Biochemist: The target is a CRM domain-containing protein from a Candidatus Pacearchaeota archaeon, possibly just one domain of it, and the design is a 90-residue minibinder.

Target: MTVQSEVKFQLGKNLVTPGAIKAIDNSLKTHKRVRISVLKAATRDRTELKKIAEEIKSKTEKKTEYRILGYTIILIKQ

Starting binder: SKEELKKVDKFFEAFINLNNSLVKLKKKFPGVRYTIEAPAEPIEVNGKTVYSFGLNLGMKGIKKKDYGDVIKETQNALKKFLDEVKKIKQ

This is the structural model for those sequences.
């Protein structure tokens, strides 16, 4: 059965918090991908999006790759 | 702030519990589809902490006889989540 369930997160003014990392890691236990919307309160600079994605990738225990679509970071479990 | 970050962490703890409950629901009823979305942090509105989250539940792949159980288990998980979130503020 194709899994259609999604877990999404938003990043705001506090950026990448320890709580968010724990929740993202937990979601990756059961989902192949996670979507992270970076709100304007976090950054309006698209070059900062790559830095944020690298930080999340480095801080999660699950190994991931990411894609950036607009202001959304898509983490894909390896 | 330190206080705000602690509230954010507690919110994510509750969100983790909700997500785990929905994973169990889908294992029991594989035709269930859901989308769940957590904000990064709560916001302050008129001195009150407001938590925003999204849950969409699709039952298109669920047998009619199971609708009641799926709805009941989802409502129970949501109630538990909302109770946990209420404990964070004030």
């Amino acid at each position: 059965m194709t899994v259609q369930s999604e877990v999404k997160f938003q990043l705001g003014k506090n950026l990448v918090t320890p709580g968010a990392i724990k929740a993202i890691d937990n979601s990756l236990k059961t989902h192949k991908r996670v979507r992270i919307s970076v709100l304007k309160a976090a950054t309006r600079d698209r070059t900062e999006l790559k830095k944020i994605a690298e930080e999340i990738k480095s801080k999660t225990e699950k190994k991931t790759e990411y894609r950036i679509l607009g202001y959304t970071i898509i983490l894909i479990k390896q | 702030s330190k206080e705000e970050l602690k509230k954010v962490d507690k919110f994510f703890e509750a969100f983790i519990n909700l997500n785990n409950s929905l994973v169990k629901l889908k294992k029991k009823f594989p035709g269930v589809r859901y989308t769940i979305e957590a904000p990064a942090e709560p916001i302050e509105v008129n001195g009150k902490t407001v938590y925003s989250f999204g849950l969409n539940l699709g039952m298109k792949g669920i047998k009619k006889k199971d609708y009641g159980d799926v709805i009941k288990e989802t409502q129970n998980a949501l109630k538990k989540f909302l109770d946990e979130v209420k404990k964070i503020k004030q």

What does the site look like?

Structural biologist: It combines an exposed strand, target Glu6 to Leu11, with the neighbouring helix, Pro18 to Thr30, and nearby loops. The binder's first strand pairs with that strand through backbone hydrogen bonds, while its first helix lies against the target helix. All structures and outcomes here are computed predictions, with no binder made or tested.

Biochemist: What happens with valine 23 to isoleucine, in the binder's first helix?

Structural biologist: The modelled interface deteriorates. Both side chains rest against target Thr30, so the extra carbon finds no new partner, and binder Tyr34 loses its hydrogen bond to target His31. The added bulk may disturb that corner.

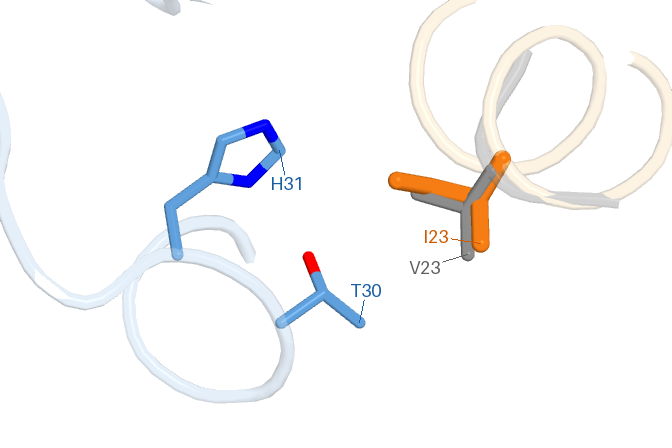
Valine 23 to isoleucine beside target Thr30 and His31, with the old side chain gray, the new one orange and target residues blue. Only one of the repeated predictions is pictured each time, with dashes for its possible hydrogen bonds; the text counts only contacts that most of the models share.

Biochemist: And alanine 38 to leucine, in the first strand?

Structural biologist: It underperforms badly in silico. Leucine keeps alanine's backbone bonds to target Lys8 and Gln10 and its contact with Phe9, but binder Ile36 and Glu37 lose packing, and the Tyr34 bond to target His31 goes. There is probably room for only a small side chain.

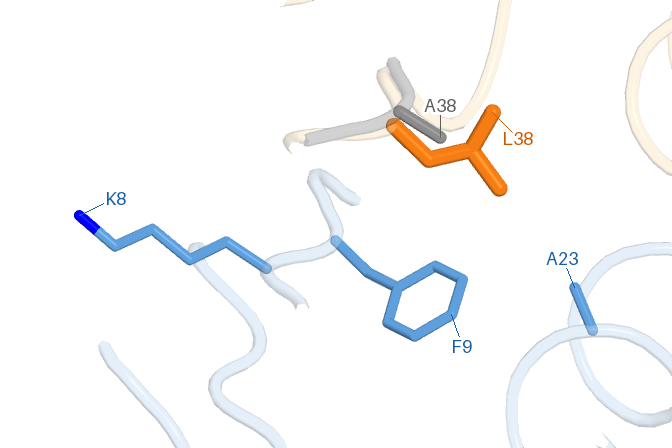
Alanine 38 to leucine, with target Lys8, Phe9 and Ala23.

Biochemist: What about phenylalanine 15 to proline, in the first helix?

Structural biologist: The predicted effect is negative. The ring covers target Val7 and Phe9, whereas proline makes no lasting contact and tends to distort helices. New hydrogen bonds elsewhere apparently cannot replace that hydrophobic packing.

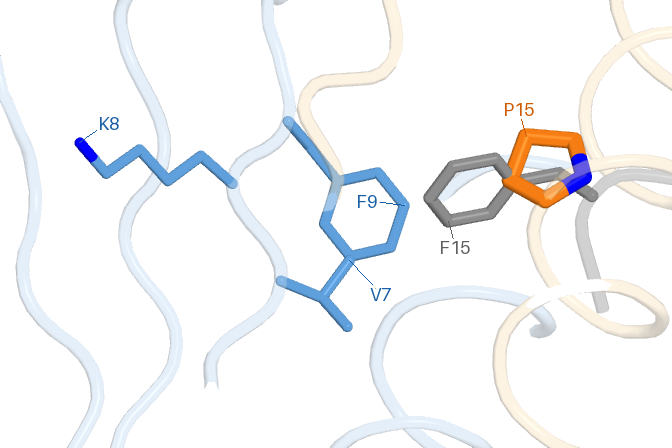
Phenylalanine 15 to proline, with target Val7, Lys8 and Phe9.

Biochemist: Does proline 30 to glutamate change anything?

Structural biologist: The predicted effect is neutral. Neither residue in this binder loop holds a contact with the target, so the starting design remains the baseline.

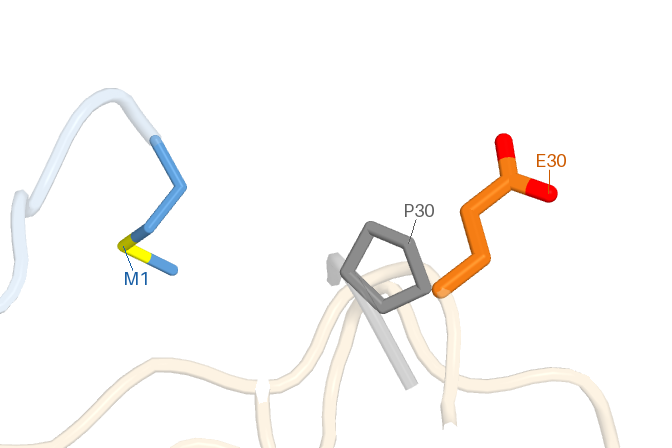
Proline 30 to glutamate, with target Met1.

Biochemist: How does asparagine 19 to histidine fare, in the first helix?

Structural biologist: The modelled interface improves, and this variant becomes the baseline. Asparagine only grazes the target, while histidine packs against its Val7, Ser27 and His31 and hydrogen-bonds to Ser27. A flat, polar ring seems to fill this partly polar gap between strand and helix, although binder Thr35 loses contact with target Lys8.

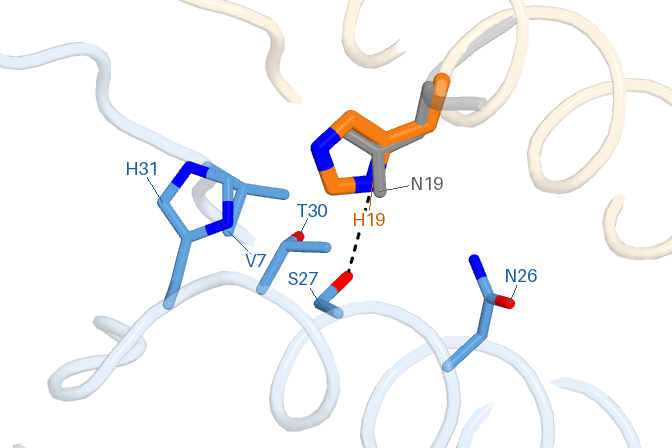
Asparagine 19 to histidine, with target Val7, Asn26, Ser27, Thr30 and His31.

Biochemist: And glutamate 37 to glutamine, on the pairing strand?

Structural biologist: The modelled interface holds level. Glutamine still lies against target Lys8 and Gln10, but without glutamate's hydrogen bond to Gln10. Neither that bond nor the charge appears essential, and Glu37 stays.

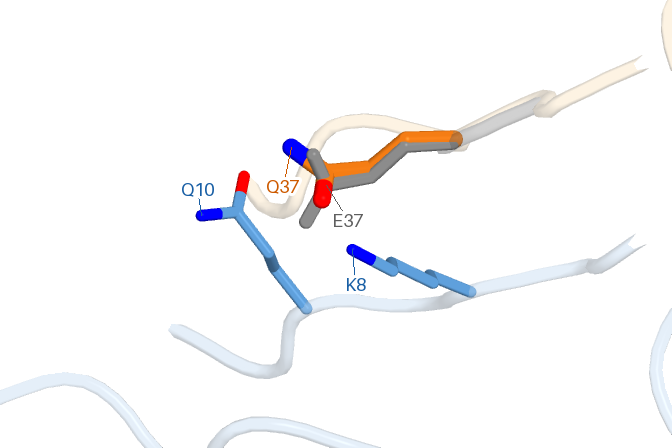
Glutamate 37 to glutamine, with target Lys8 and Gln10.

Biochemist: What about its neighbour, isoleucine 36 to tyrosine?

Structural biologist: It matches the baseline in silico and is not kept. Tyrosine preserves the backbone bonds to target Glu6 and Lys8 and the packing against Val7. Binder His19 gives up its Val7 contact and trades a hydrogen bond to target Ser27 for one to Thr30, so gains and losses may cancel.

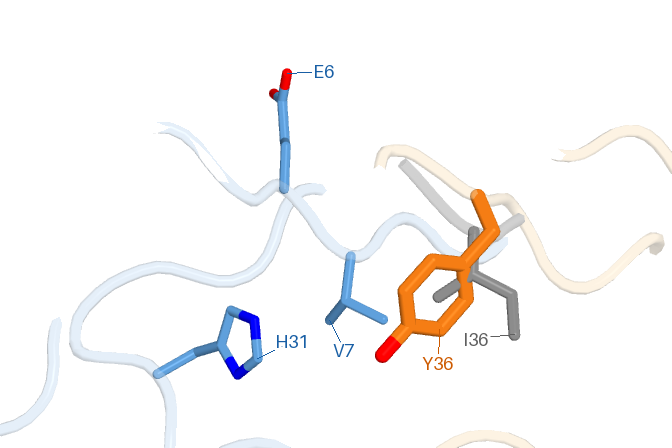
Isoleucine 36 to tyrosine, with target Glu6, Val7 and His31.

Biochemist: What does lysine 60 to arginine do, in the binder's second strand?

Structural biologist: It outperforms the baseline in silico and replaces it. Lysine merely brushes target Met1, whereas arginine hydrogen-bonds to the backbone of target Gln4, a natural role for its guanidinium group. Binder Ala40 also gains backbone pairing with target Gln10, and binder Val8 meets target Leu15. Some contacts go, including the His19 bond to target Ser27, so the benefit may reflect a broader resettling.

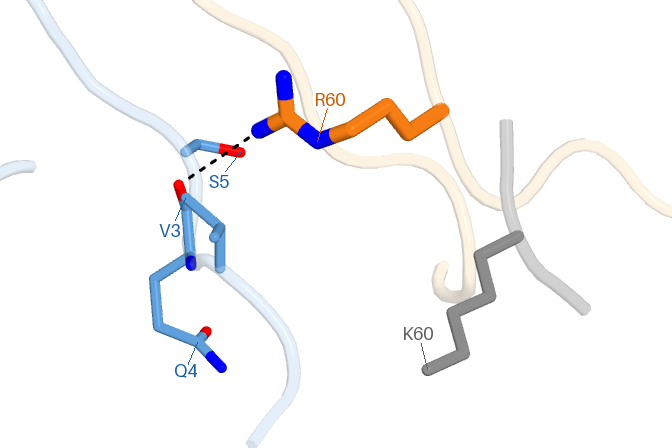
Lysine 60 to arginine, with the old binder laid onto the new pose, beside target Val3, Gln4 and Ser5.

Biochemist: And arginine 33 to valine, in the first strand?

Structural biologist: The predicted effect is strongly negative. Arginine lies against target Thr2 and hydrogen-bonds to the Val3 backbone; valine is short, has no side-chain donor and only skims that loop. Binder Tyr34 also loses packing and Ala38 loses a backbone bond, suggesting that the arginine steadies the strand pairing.

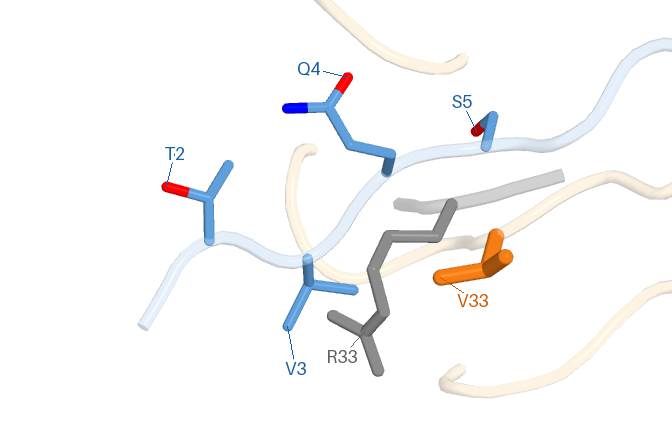
Arginine 33 to valine, with target Thr2, Val3, Gln4 and Ser5.

Biochemist: Further along that strand, what about proline 42 to leucine?

Structural biologist: The modelled interface is essentially unchanged. Proline touches target Gly12 and leucine reaches Leu15 instead, apparently an even exchange. Pro42 stays.

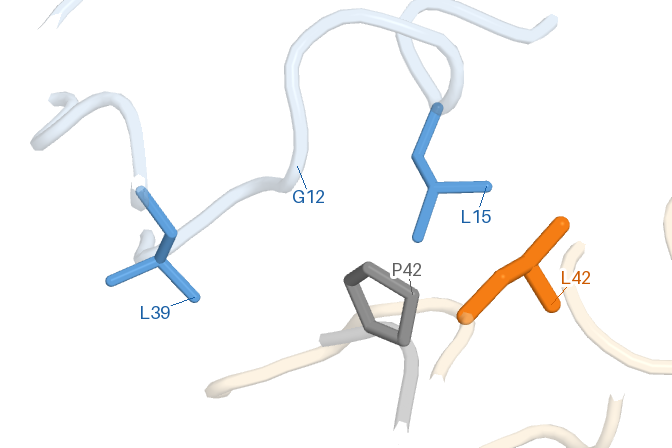
Proline 42 to leucine, with target Gly12, Leu15 and Leu39.

Biochemist: What happens with histidine 19 to asparagine, now that Arg60 is present?

Structural biologist: The modelled interface deteriorates sharply. The ring's packing against target Val7 and Ser27 gives way to glancing contacts, and binder Arg33 loses its bond to target Val3. Since this baseline already lacks the Ser27 hydrogen bond, histidine's value probably lies in filling the space.

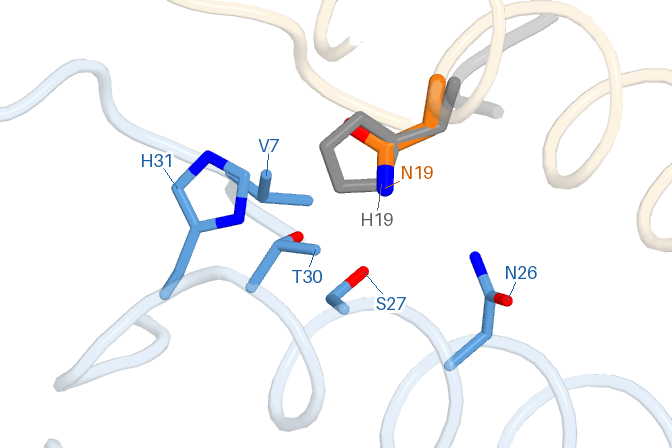
Histidine 19 to asparagine, with target Val7, Asn26, Ser27, Thr30 and His31.

Biochemist: And aspartate 9 to tyrosine, in the first helix?

Structural biologist: The predicted effect is neutral, so Asp9 stays. Aspartate hydrogen-bonds to target Thr17 and the Gly19 backbone, at the start of the target helix. Tyrosine instead lies across Pro18, Gly19 and Lys22 and hydrogen-bonds to Lys22. New salt bridges come alongside losses elsewhere, and the two arrangements seem comparable.

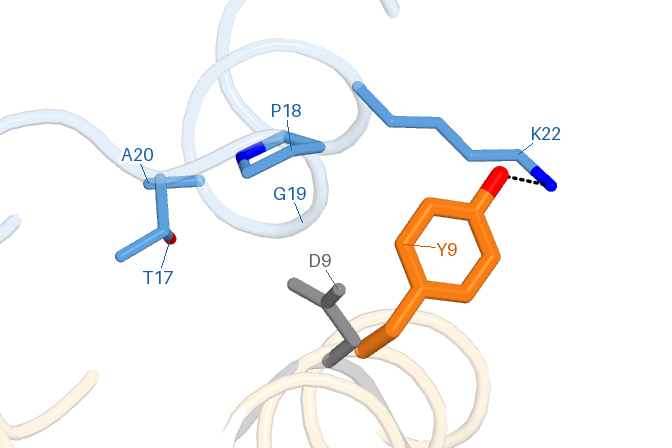
Aspartate 9 to tyrosine, with target Thr17, Pro18, Gly19, Ala20 and Lys22.

Biochemist: How about glutamate 37 to aspartate?

Structural biologist: This variant underperforms in silico. Aspartate keeps the contact with target Lys8 and adds packing and a hydrogen bond to Gln10, but binder Ala38 and Ala40 both lose backbone bonds to Gln10. Given that glutamine is tolerated, length seems to matter more than charge; aspartate also generally suits strands poorly.

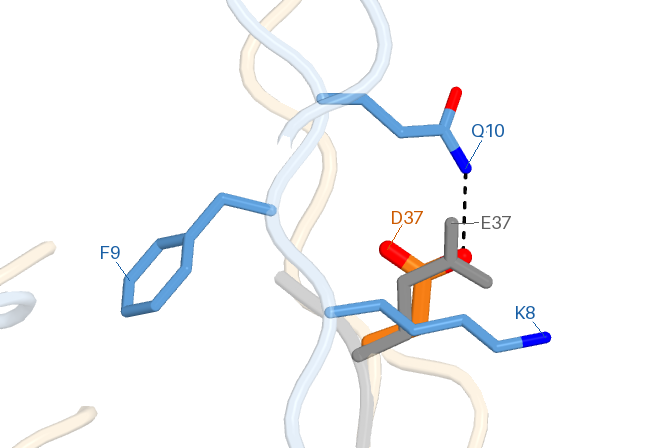
Glutamate 37 to aspartate, with target Lys8, Phe9 and Gln10.

Biochemist: And asparagine 20 to histidine, in the first helix?

Structural biologist: The predicted effect is heavily negative. Histidine keeps asparagine's hydrogen bond to target Asn26 and adds packing there, while binder His19 gains a bond to target His31. These contacts do not explain the decline.

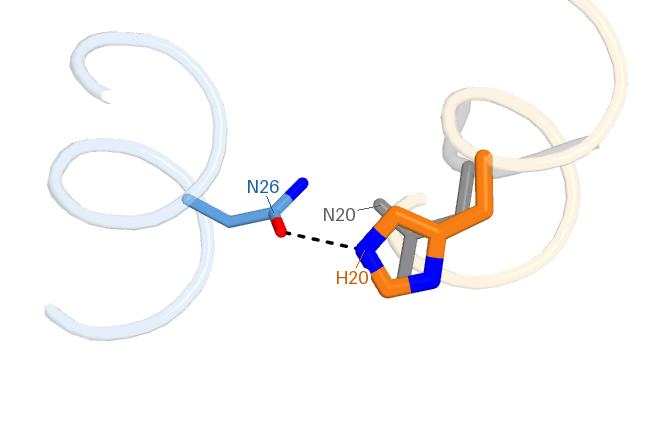
Asparagine 20 to histidine, with target Asn26.

Biochemist: What does glutamine 75 to glutamate do, in the binder's second helix?

Structural biologist: It performs on a par with the baseline in silico and is not adopted. Neither side chain engages the target, which likely explains why the added charge matters little.

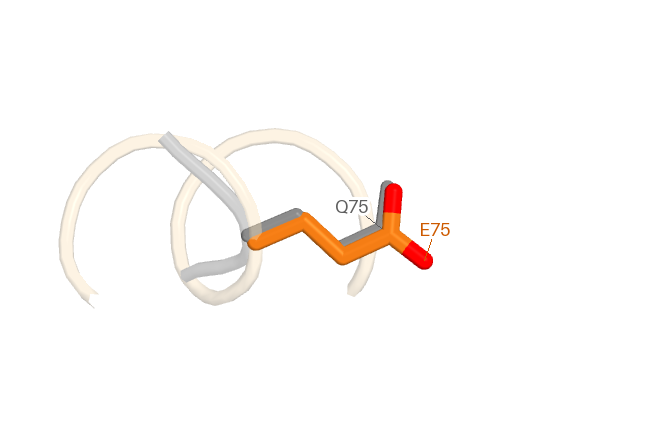
Glutamine 75 to glutamate, with no target residue near enough to draw.

Biochemist: What about phenylalanine 12 to isoleucine, in the first helix?

Structural biologist: The modelled interface deteriorates severely. Phenylalanine spans target Phe9, Leu11, Gly19, Ala20 and Ala23, bridging strand and helix. With isoleucine the binder cannot be placed reliably, so its contacts are unknown. A shorter, branched side chain presumably cannot fill that hydrophobic pocket.

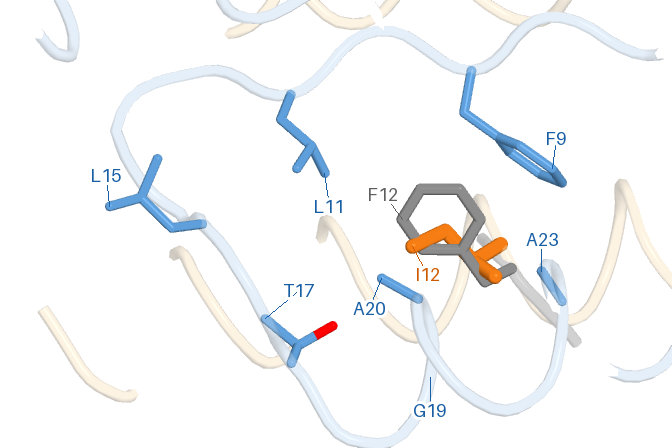
Phenylalanine 12 to isoleucine, with target Phe9, Leu11, Leu15, Thr17, Gly19, Ala20 and Ala23.

Biochemist: And proline 39 to lysine, on the pairing strand?

Structural biologist: The predicted effect is positive, and the mutation is carried forward. Proline touches only target Gln10, while lysine also reaches target Leu39. Binder Thr35 and Glu37 gain hydrogen bonds to target Glu6 and Gln10, respectively. Lysine forms no salt bridge, so its long aliphatic stem, or relief from proline's backbone constraint, may be responsible.

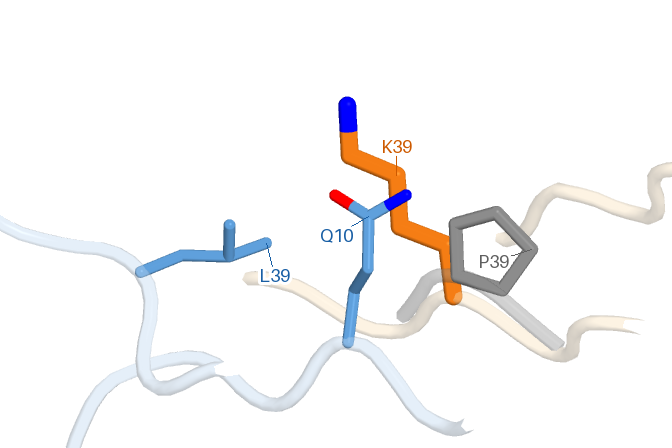
Proline 39 to lysine, with target Gln10 and Leu39.

Biochemist: Which design comes out best overall?

Structural biologist: That latest variant, combining asparagine 19 to histidine, lysine 60 to arginine and proline 39 to lysine. It far outperforms the start in silico, and its interface is predicted with confidence.

Final binder: SKEELKKVDKFFEAFINLHNSLVKLKKKFPGVRYTIEAKAEPIEVNGKTVYSFGLNLGMRGIKKKDYGDVIKETQNALKKFLDEVKKIKQ

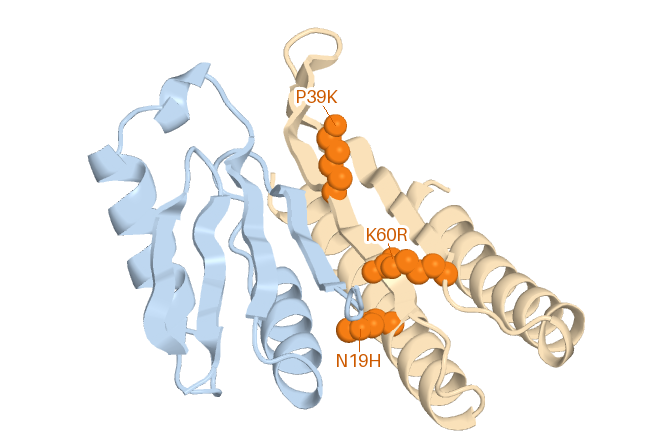
The whole final complex, with the target pale blue, the binder pale orange and side chains that differ from the start as orange spheres.

Biochemist: So what does this target want from a binder?

Structural biologist: The predictions favor continuous backbone pairing from binder Tyr34 to Ala40 along the target's exposed strand. That goes with a small side chain at binder position 38, glutamate or glutamine at 37, and lysine over proline at 39. Binder Arg33 and Arg60 supply long hydrogen-bond donors for the backbone of the target's N-terminal loop.

On the binder helix, they favor aromatic rings at 12 and 15 over the hydrophobic surface around target Phe9, and histidine at 19 between target Val7 and Ser27. Compact Val23 and Asn20 suit target Thr30 and Asn26, respectively. Binder positions 9, 30, 36, 42 and 75 each tolerate the one alternative tried.

The changes to avoid, by these predictions, are added bulk at binder positions 20, 23 or 38, shorter side chains at 33 or 37, and loss of the rings at 12, 15 or 19.